User: What is the target, and where is the site?

Reply: It is a transcriptional regulator from Phyllobacteriaceae, possibly just one domain. The site spans helices, strands and a loop. Neither the structures nor the changes in binding come from experiment; all are computed.

User: The target sequence is: MNISTNILAASDTRDADLAAALGALAHPARISILRHLAQHEACCCRDVVERIDLAQSTVSQHLKVLVSAGLVLYEPQNRRSRYSVNRPVLDRLSRQVGALLTSCCATPA

The starting design, a 65-residue minibinder, is: SSEERVARKRRLFLIHLYIDNLFDREISRVAASPDGDPALLALLRRMQDRSTKRFDEIEDLLDEQ

Predicted structure:
């Protein structure tokens, strides 16, 4: 056994979490939904449907994928329930992806 | 009451999220299987869509009260 095996095991947990978040974004409609939600305070599903050329049930399913991954927050309300971006999680994801790509693009010394 | 309505919406959302995840897992398993039955896959997708439509309708009714 070597140190690389232990480091890889800890990295696998973070890699799995990162992969799940990126998997939730791996659909053009979900990227569009996330972009729309980021530009507005909080939207009900109907607001999203008006902007995206998809059936309401399809938008609802995409929103649930995003909520399940933690990228979008669902807030039940007495009136229309709202969806909003999870900004702290998006900030963390952006830094994780940026760091990954930067390190992978670096030429080995 | 509004507290009861909010609590009901949260419960229904969580139930729907669980059910939708079960459909997604089974659809993925069947779609990836070499022995996967295309008719079964189509049925699972229709059932998932029907389930989502029902939950969306219930949520809309709660919103209008």
């Amino acid at each position: 056994m070597n140190i690389s095996t232990n480091i890889l095991a800890a990295s696998d947990t973070r890699d799995a979490d990162l992969a799940a978040a990126l998997g939730a974004l791996a659909h053009p409609a979900r990227i569009s939904i996330l972009r729309h939600l980021a530009q507005h305070e909080a939207c009900c599903c109907r607001d999203v449907v008006e902007r995206i050329d998809l059936a309401q049930s399809t938008v609802s399913q995409h929103l649930k994928v995003l909520v399940s991954a933690g990228l979008v927050l669902y807030e039940p309300q007495n009136r229309r329930s709202r969806y909003s971006v999870n900004r702290p999680v998006l900030d963390r994801l952006s830094r994780q992806v940026g760091a990954l790509l930067t390190s992978c693009c670096a030429t080995p010394a | 009451s509004s507290e009861e309505r909010v609590a009901r919406k949260r419960r229904l959302f969580l139930i729907h999220l669980y059910i939708d995840n079960l459909f997604d897992r089974e659809i993925s398993r069947v779609a990836a299987s070499p022995d996967g039955d295309p008719a079964l896959l189509a049925l699972l997708r229709r059932m998932q869509d029907r389930s989502t439509k029902r939950f969306d309708e219930i949520e809309d009714l709660l919103d209008e009260q």

How do they meet?

Reply: Binder helix 1 runs along target residues Pro76 to Arg79 and reaches Lys64. Helix 2 lies against target Ser57, Ser60 and Gln61. Each trial mutates the reference, meaning the best binder so far, and is compared with it.

User: The first trial puts tyrosine in place of Arg10, which rests on target Pro76 from helix 1. Gain, loss, or wash?

Reply: A predicted wash. The ring keeps that contact and adds target Tyr74, while binder Ser2 slips off target Asn78. Either long side chain seems able to cover the proline. Arg10 stays.

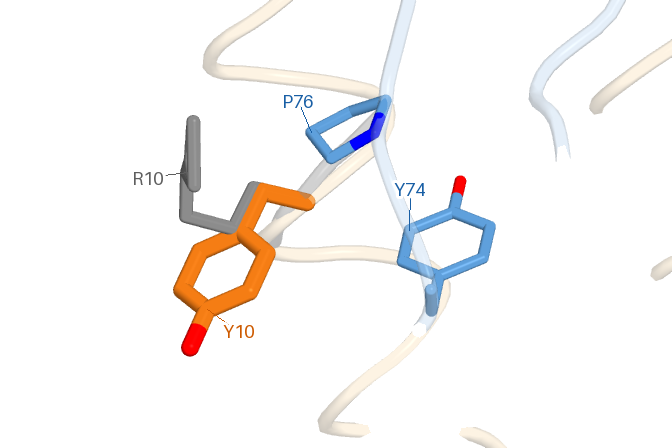
Tyrosine in place of Arg10 beside target Tyr74 and Pro76, with the old side chain gray, the new one orange and target residues blue. Each close-up shows one of several predicted models, with close polar atoms joined by dashes; only those that persist from model to model count as bonds in the text.

User: Lys9, in helix 1, hydrogen-bonds to the backbone of target Gln77 and Arg79. Verdict on arginine in place of Lys9?

Reply: Neutral, as modelled. Arginine bonds to the backbone of target Gln77 and Asn78, so either cation can apparently serve this loop. Binder Ser2 loses target Asn78, and binder Glu59 its bond to target Tyr74. Lys9 stays.

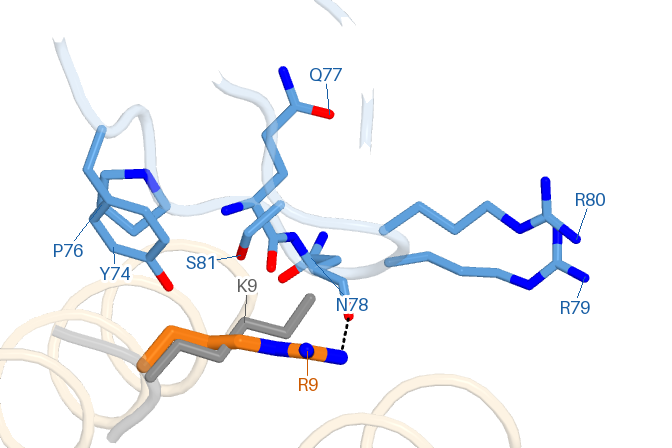
Arginine in place of Lys9, with target Gln77, Asn78 and Arg79.

User: Asp56, in helix 2, hydrogen-bonds to target Ser60. Is phenylalanine in place of Asp56 a help, a hindrance, or neither?

Reply: A large predicted hindrance. No reliable bound arrangement emerges, so there are no new contacts to read. The rigid ring may be too bulky against the target helix. The mutation is dropped.

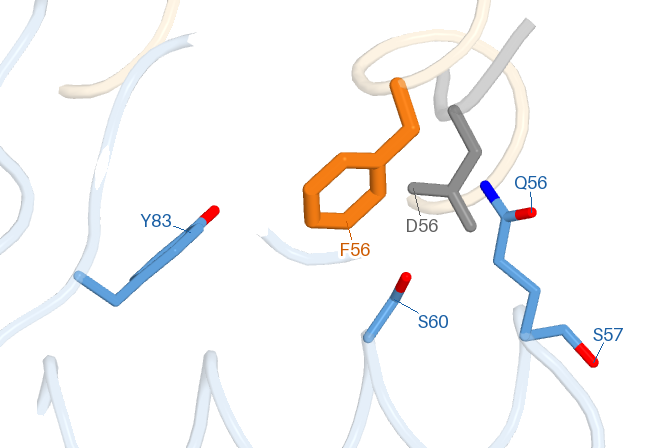
Phenylalanine in place of Asp56, with target Gln56, Ser57, Ser60 and Tyr83.

User: Asp60, in helix 2, forms a salt bridge with target Arg46. With glutamate in place of Asp60, how well does the design bind?

Reply: About as well as before, by prediction. The longer acid trades the salt bridge for a hydrogen bond to target Gln56, perhaps an even exchange. Asp60 stays.

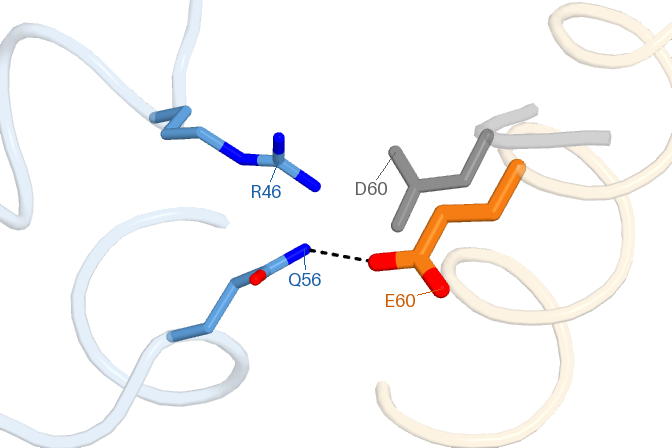
Glutamate in place of Asp60, with target Arg46 and Gln56.

User: Asp20, in helix 1, only grazes target Gln61. Is binding lost with glutamine in place of Asp20?

Reply: No, it is predicted to be preserved. Glutamine lies against target Gln61 and Lys64 and bonds to the former's backbone, while binder Asp63 picks up target Arg79. The added contacts bring no clear benefit, so the reference stands.

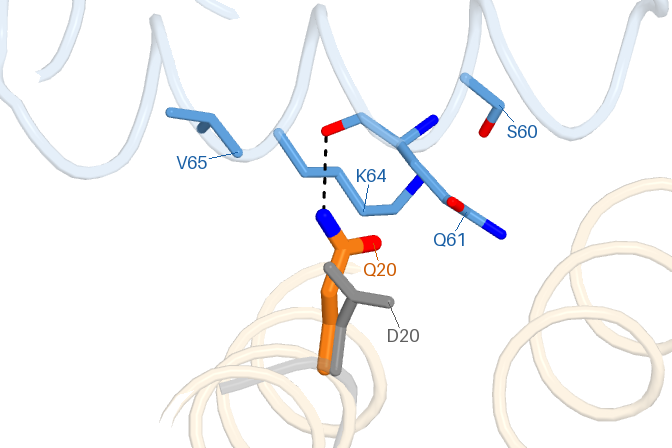
Glutamine in place of Asp20, with target Gln61 and Lys64.

User: Back to Lys9 and its bonds to the target's loop backbone. Categorise glutamate in place of Lys9: affinity-enhancing, affinity-reducing, or affinity-neutral.

Reply: Strongly affinity-reducing in the prediction, with no dependable placement of the binder. Lysine and arginine can donate hydrogen bonds to backbone carbonyls; glutamate cannot, which probably explains the difference. Lys9 stays.

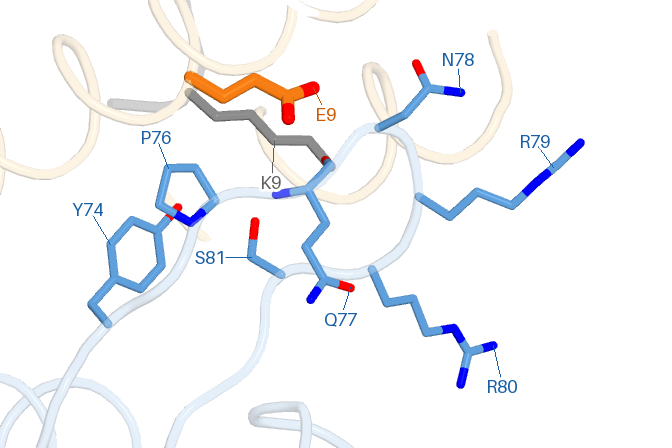
Glutamate in place of Lys9, overlaid on the reference pose, with target Gln77, Asn78 and Arg79.

User: Now leucine in place of Asp56, the hydrogen-bond partner of target Ser60. Gain, loss, or wash?

Reply: A predicted gain. Leucine nestles against target Gln56, Ser57 and Ser60, and binder His16 gains a hydrogen bond to target Lys64. It probably covers this patch without burying a charge or needing phenylalanine's room. This becomes the reference.

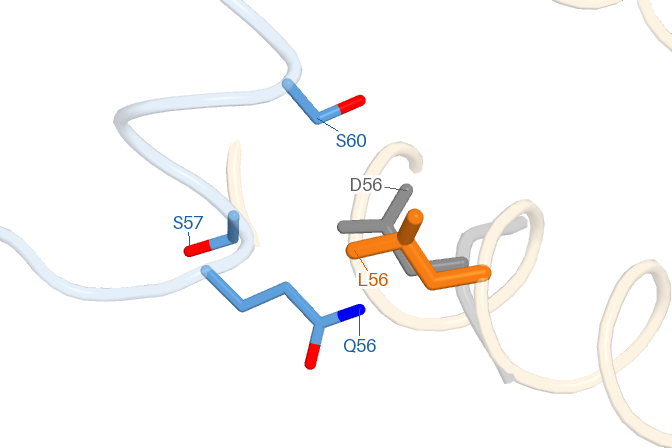
Leucine in place of Asp56, with target Gln56, Ser57 and Ser60.

User: His16, in helix 1, now both touches and hydrogen-bonds to target Lys64. Verdict on tyrosine in place of His16?

Reply: Beneficial, as computed. Tyrosine still leans on target Lys64 but bonds to target Ser60, while binder Phe13 loses touch with that lysine. Its longer reach may give the serine a partner again. Tyr16 joins Leu56 in the reference.

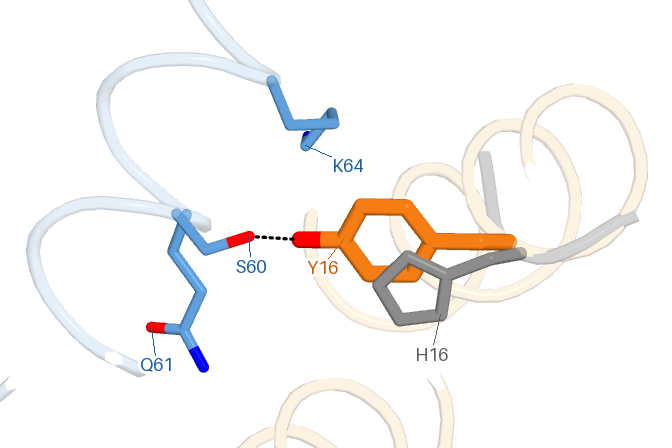
Tyrosine in place of His16, with target Ser60, Gln61 and Lys64.

User: Asp35 sits in a binder loop, with no lasting target contact. Does glycine in place of Asp35 help, hinder, or neither?

Reply: Neither, the prediction says. Glycine makes no lasting contact either, presumably being too far from the interface. Asp35 stays.

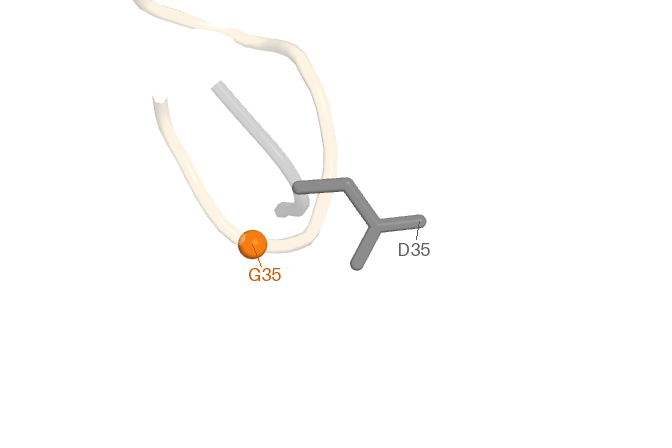
Glycine in place of Asp35, with no target residue near enough to draw.

User: Ser2, at the start of helix 1, currently touches and hydrogen-bonds to target Asn78. How is binding with alanine in place of Ser2?

Reply: Expected to be much the same. Alanine keeps the touch without the bond, which at an exposed helix end may be worth little. The reference is unchanged.

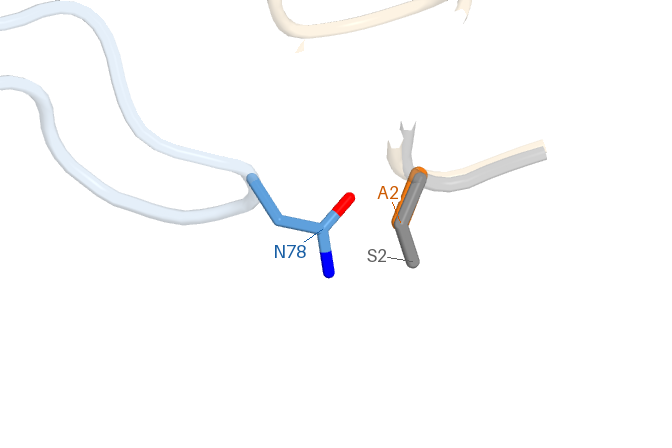
Alanine in place of Ser2, with target Asn78.

User: This trial pairs tyrosine in place of Leu17 with lysine in place of Glu59. Leu17, in helix 1, rests on target Lys64; Glu59, in helix 2, hydrogen-bonds to target Tyr74 and Ser81. Is binding lost?

Reply: Yes, predicted binding declines sharply, and no convincing complex forms. The ring might crowd the target helix, or the charge reversal might disrupt those bonds, but neither mutation is tested alone. Both are dropped.

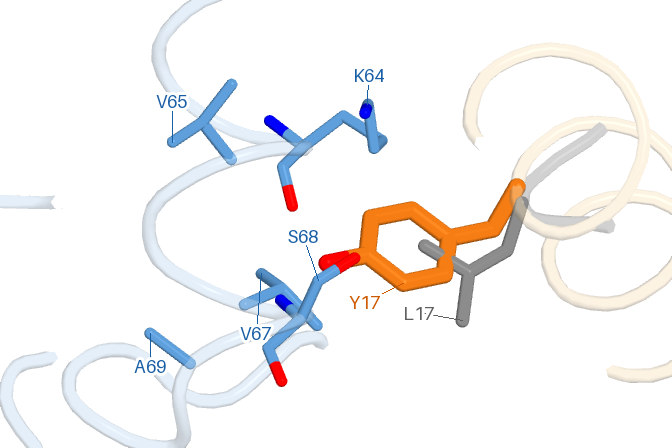
Tyrosine in place of Leu17, overlaid on the reference pose, with target Lys64, Val65, Val67 and Ser68.

User: How would you categorise proline in place of Glu59, which has those bonds to target Tyr74 and Ser81?

Reply: Strongly affinity-reducing, as modelled, and the binder's position is uncertain. Proline removes the side-chain bonds and, lacking a backbone amide hydrogen, probably distorts helix 2 as well. Glu59 stays.

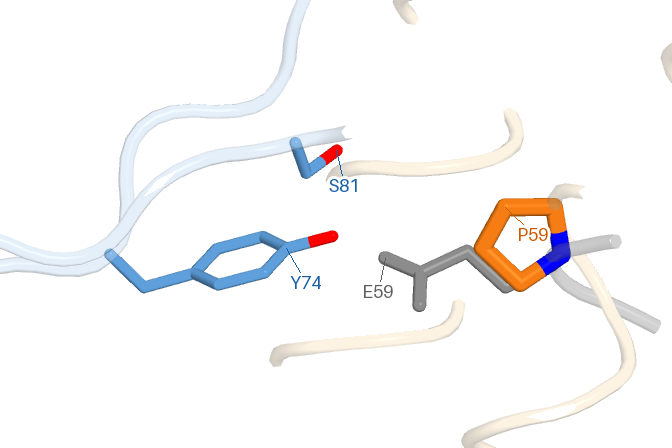
Proline in place of Glu59, overlaid on the reference pose, with target Tyr74 and Ser81.

User: Take alanine in place of Ser2 together with arginine in place of Gln48. Ser2 bonds to target Asn78, and Gln48, in helix 2, lies against target Gln61. Gain, loss, or wash?

Reply: A computed gain. Each new residue touches the same partner, though alanine lacks the bond. Binder Phe13 regains target Lys64 as binder Tyr16 leaves it. Since alanine alone is neutral on this reference, arginine is the likelier contributor, but the contacts don't show why. Both enter the reference.

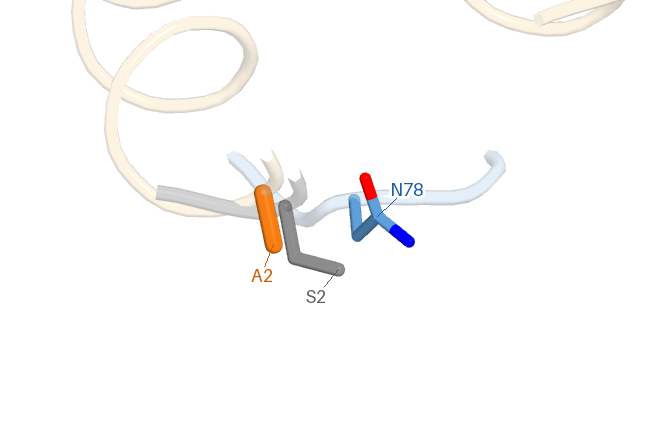
Alanine in place of Ser2, with target Asn78.

User: Phe13, in helix 1, sits among target Lys64, Val67, Tyr74 and Tyr83. Verdict on isoleucine in place of Phe13?

Reply: Predicted to be highly detrimental, leaving no trustworthy pose. Isoleucine is hydrophobic too, but its shorter, branched shape probably cannot fill a pocket suited to a flat ring. Phe13 stays.

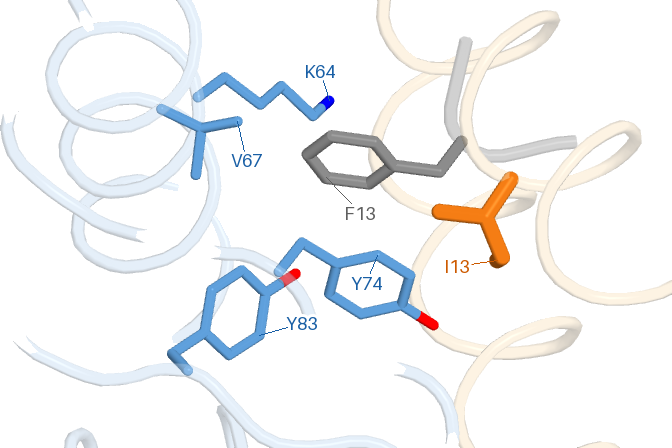
Isoleucine in place of Phe13, with target Lys64, Val67, Tyr74 and Tyr83.

User: Asp20 now touches target Lys64. Would glutamate in place of Asp20 be a help, a hindrance, or neither?

Reply: A predicted help. Glutamate keeps the contact and adds a salt bridge to that lysine. It seems to combine the reach aspartate lacks with the charge glutamine lacks, although the glutamine trial uses an earlier reference. Glu20 is carried forward.

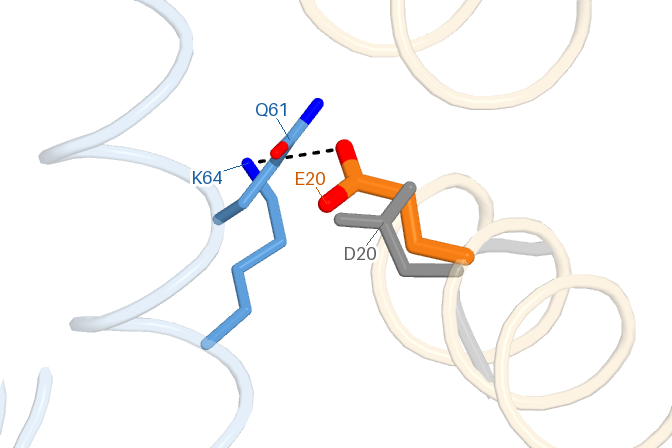
Glutamate in place of Asp20, with target Gln61 and Lys64.

User: Asp49, in helix 2, hydrogen-bonds to target Ser57. With leucine in place of Asp49, how well does the design bind?

Reply: Less well, by prediction. Leucine hardly reaches the serine, and binder Thr52 loses its bond to target Gln61. It apparently gives up polar bonds without finding a surface to cover. Asp49 stays.

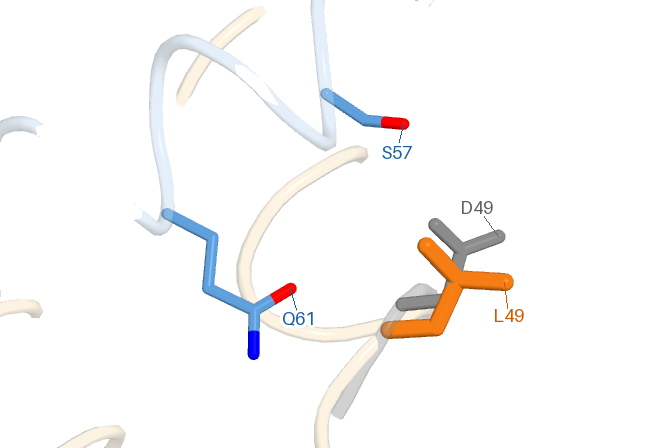
Leucine in place of Asp49, with target Ser57 and Gln61.

User: Leu17 rests on target Lys64. Is binding lost with glutamate in place of Leu17?

Reply: Yes, modelled binding declines. Glutamate bonds to target Ser68 rather than pairing with the lysine, and binder Asp60 loses its salt bridge to target Arg46. Leucine's packing, plausibly along the lysine's hydrocarbon stem, seems worth more. Leu17 stays.

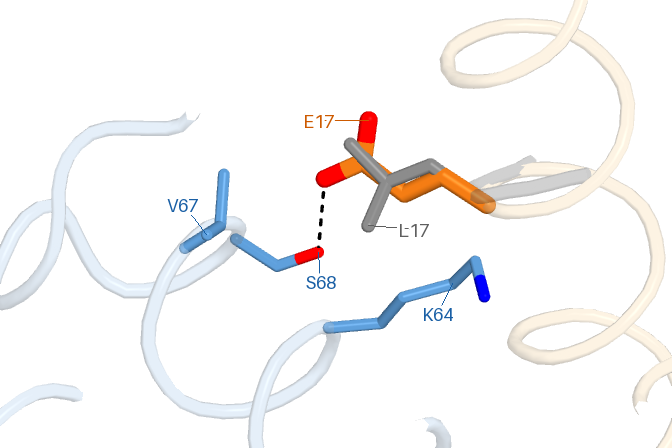
Glutamate in place of Leu17, with target Lys64, Val67 and Ser68.

User: Which design is best overall?

Reply: The one carrying Ala2, Tyr16, Glu20, Arg48 and Leu56. Its predicted binding is far better than the starting design's, and its interface is modelled with confidence.

Its sequence is: SAEERVARKRRLFLIYLYIENLFDREISRVAASPDGDPALLALLRRMRDRSTKRFLEIEDLLDEQ

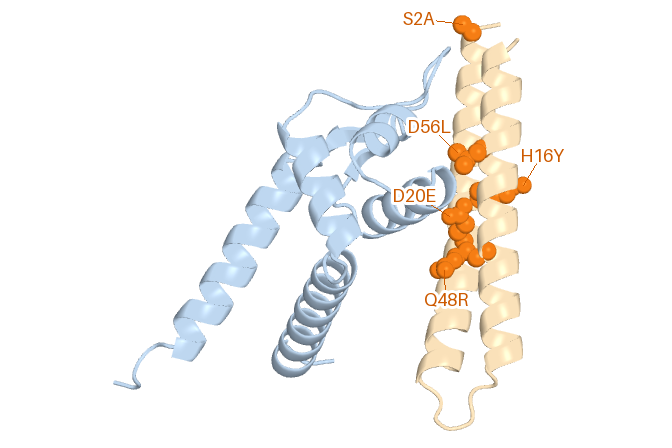
The final complex, with the target pale blue, the binder pale orange and side chains that differ from the start as orange spheres.

User: What does this target want from a binder?

Reply: On binder helix 1, the predictions favor a cationic hydrogen-bond donor at position 9 for the target's loop backbone, and an aromatic ring at 13 for the pocket by target Val67, Tyr74 and Tyr83. Target Lys64 is best met by leucine at 17 and glutamate at 20, with binder Phe55 also against it. Tyrosine is favored at 16, though it shows no steady contact in the final model.

On helix 2, they favor a medium-sized hydrophobic side chain at 56 and aspartate at 49, both facing target Ser57, with Thr52 and probably arginine at 48 against target Gln61. Binder positions 2, 10, 35 and 60 tolerate the substitutions tried.

The predictions argue against glutamate at binder positions 9 or 17, isoleucine at 13, leucine at 49, phenylalanine at 56, proline at 59, and tyrosine at 17 combined with lysine at 59.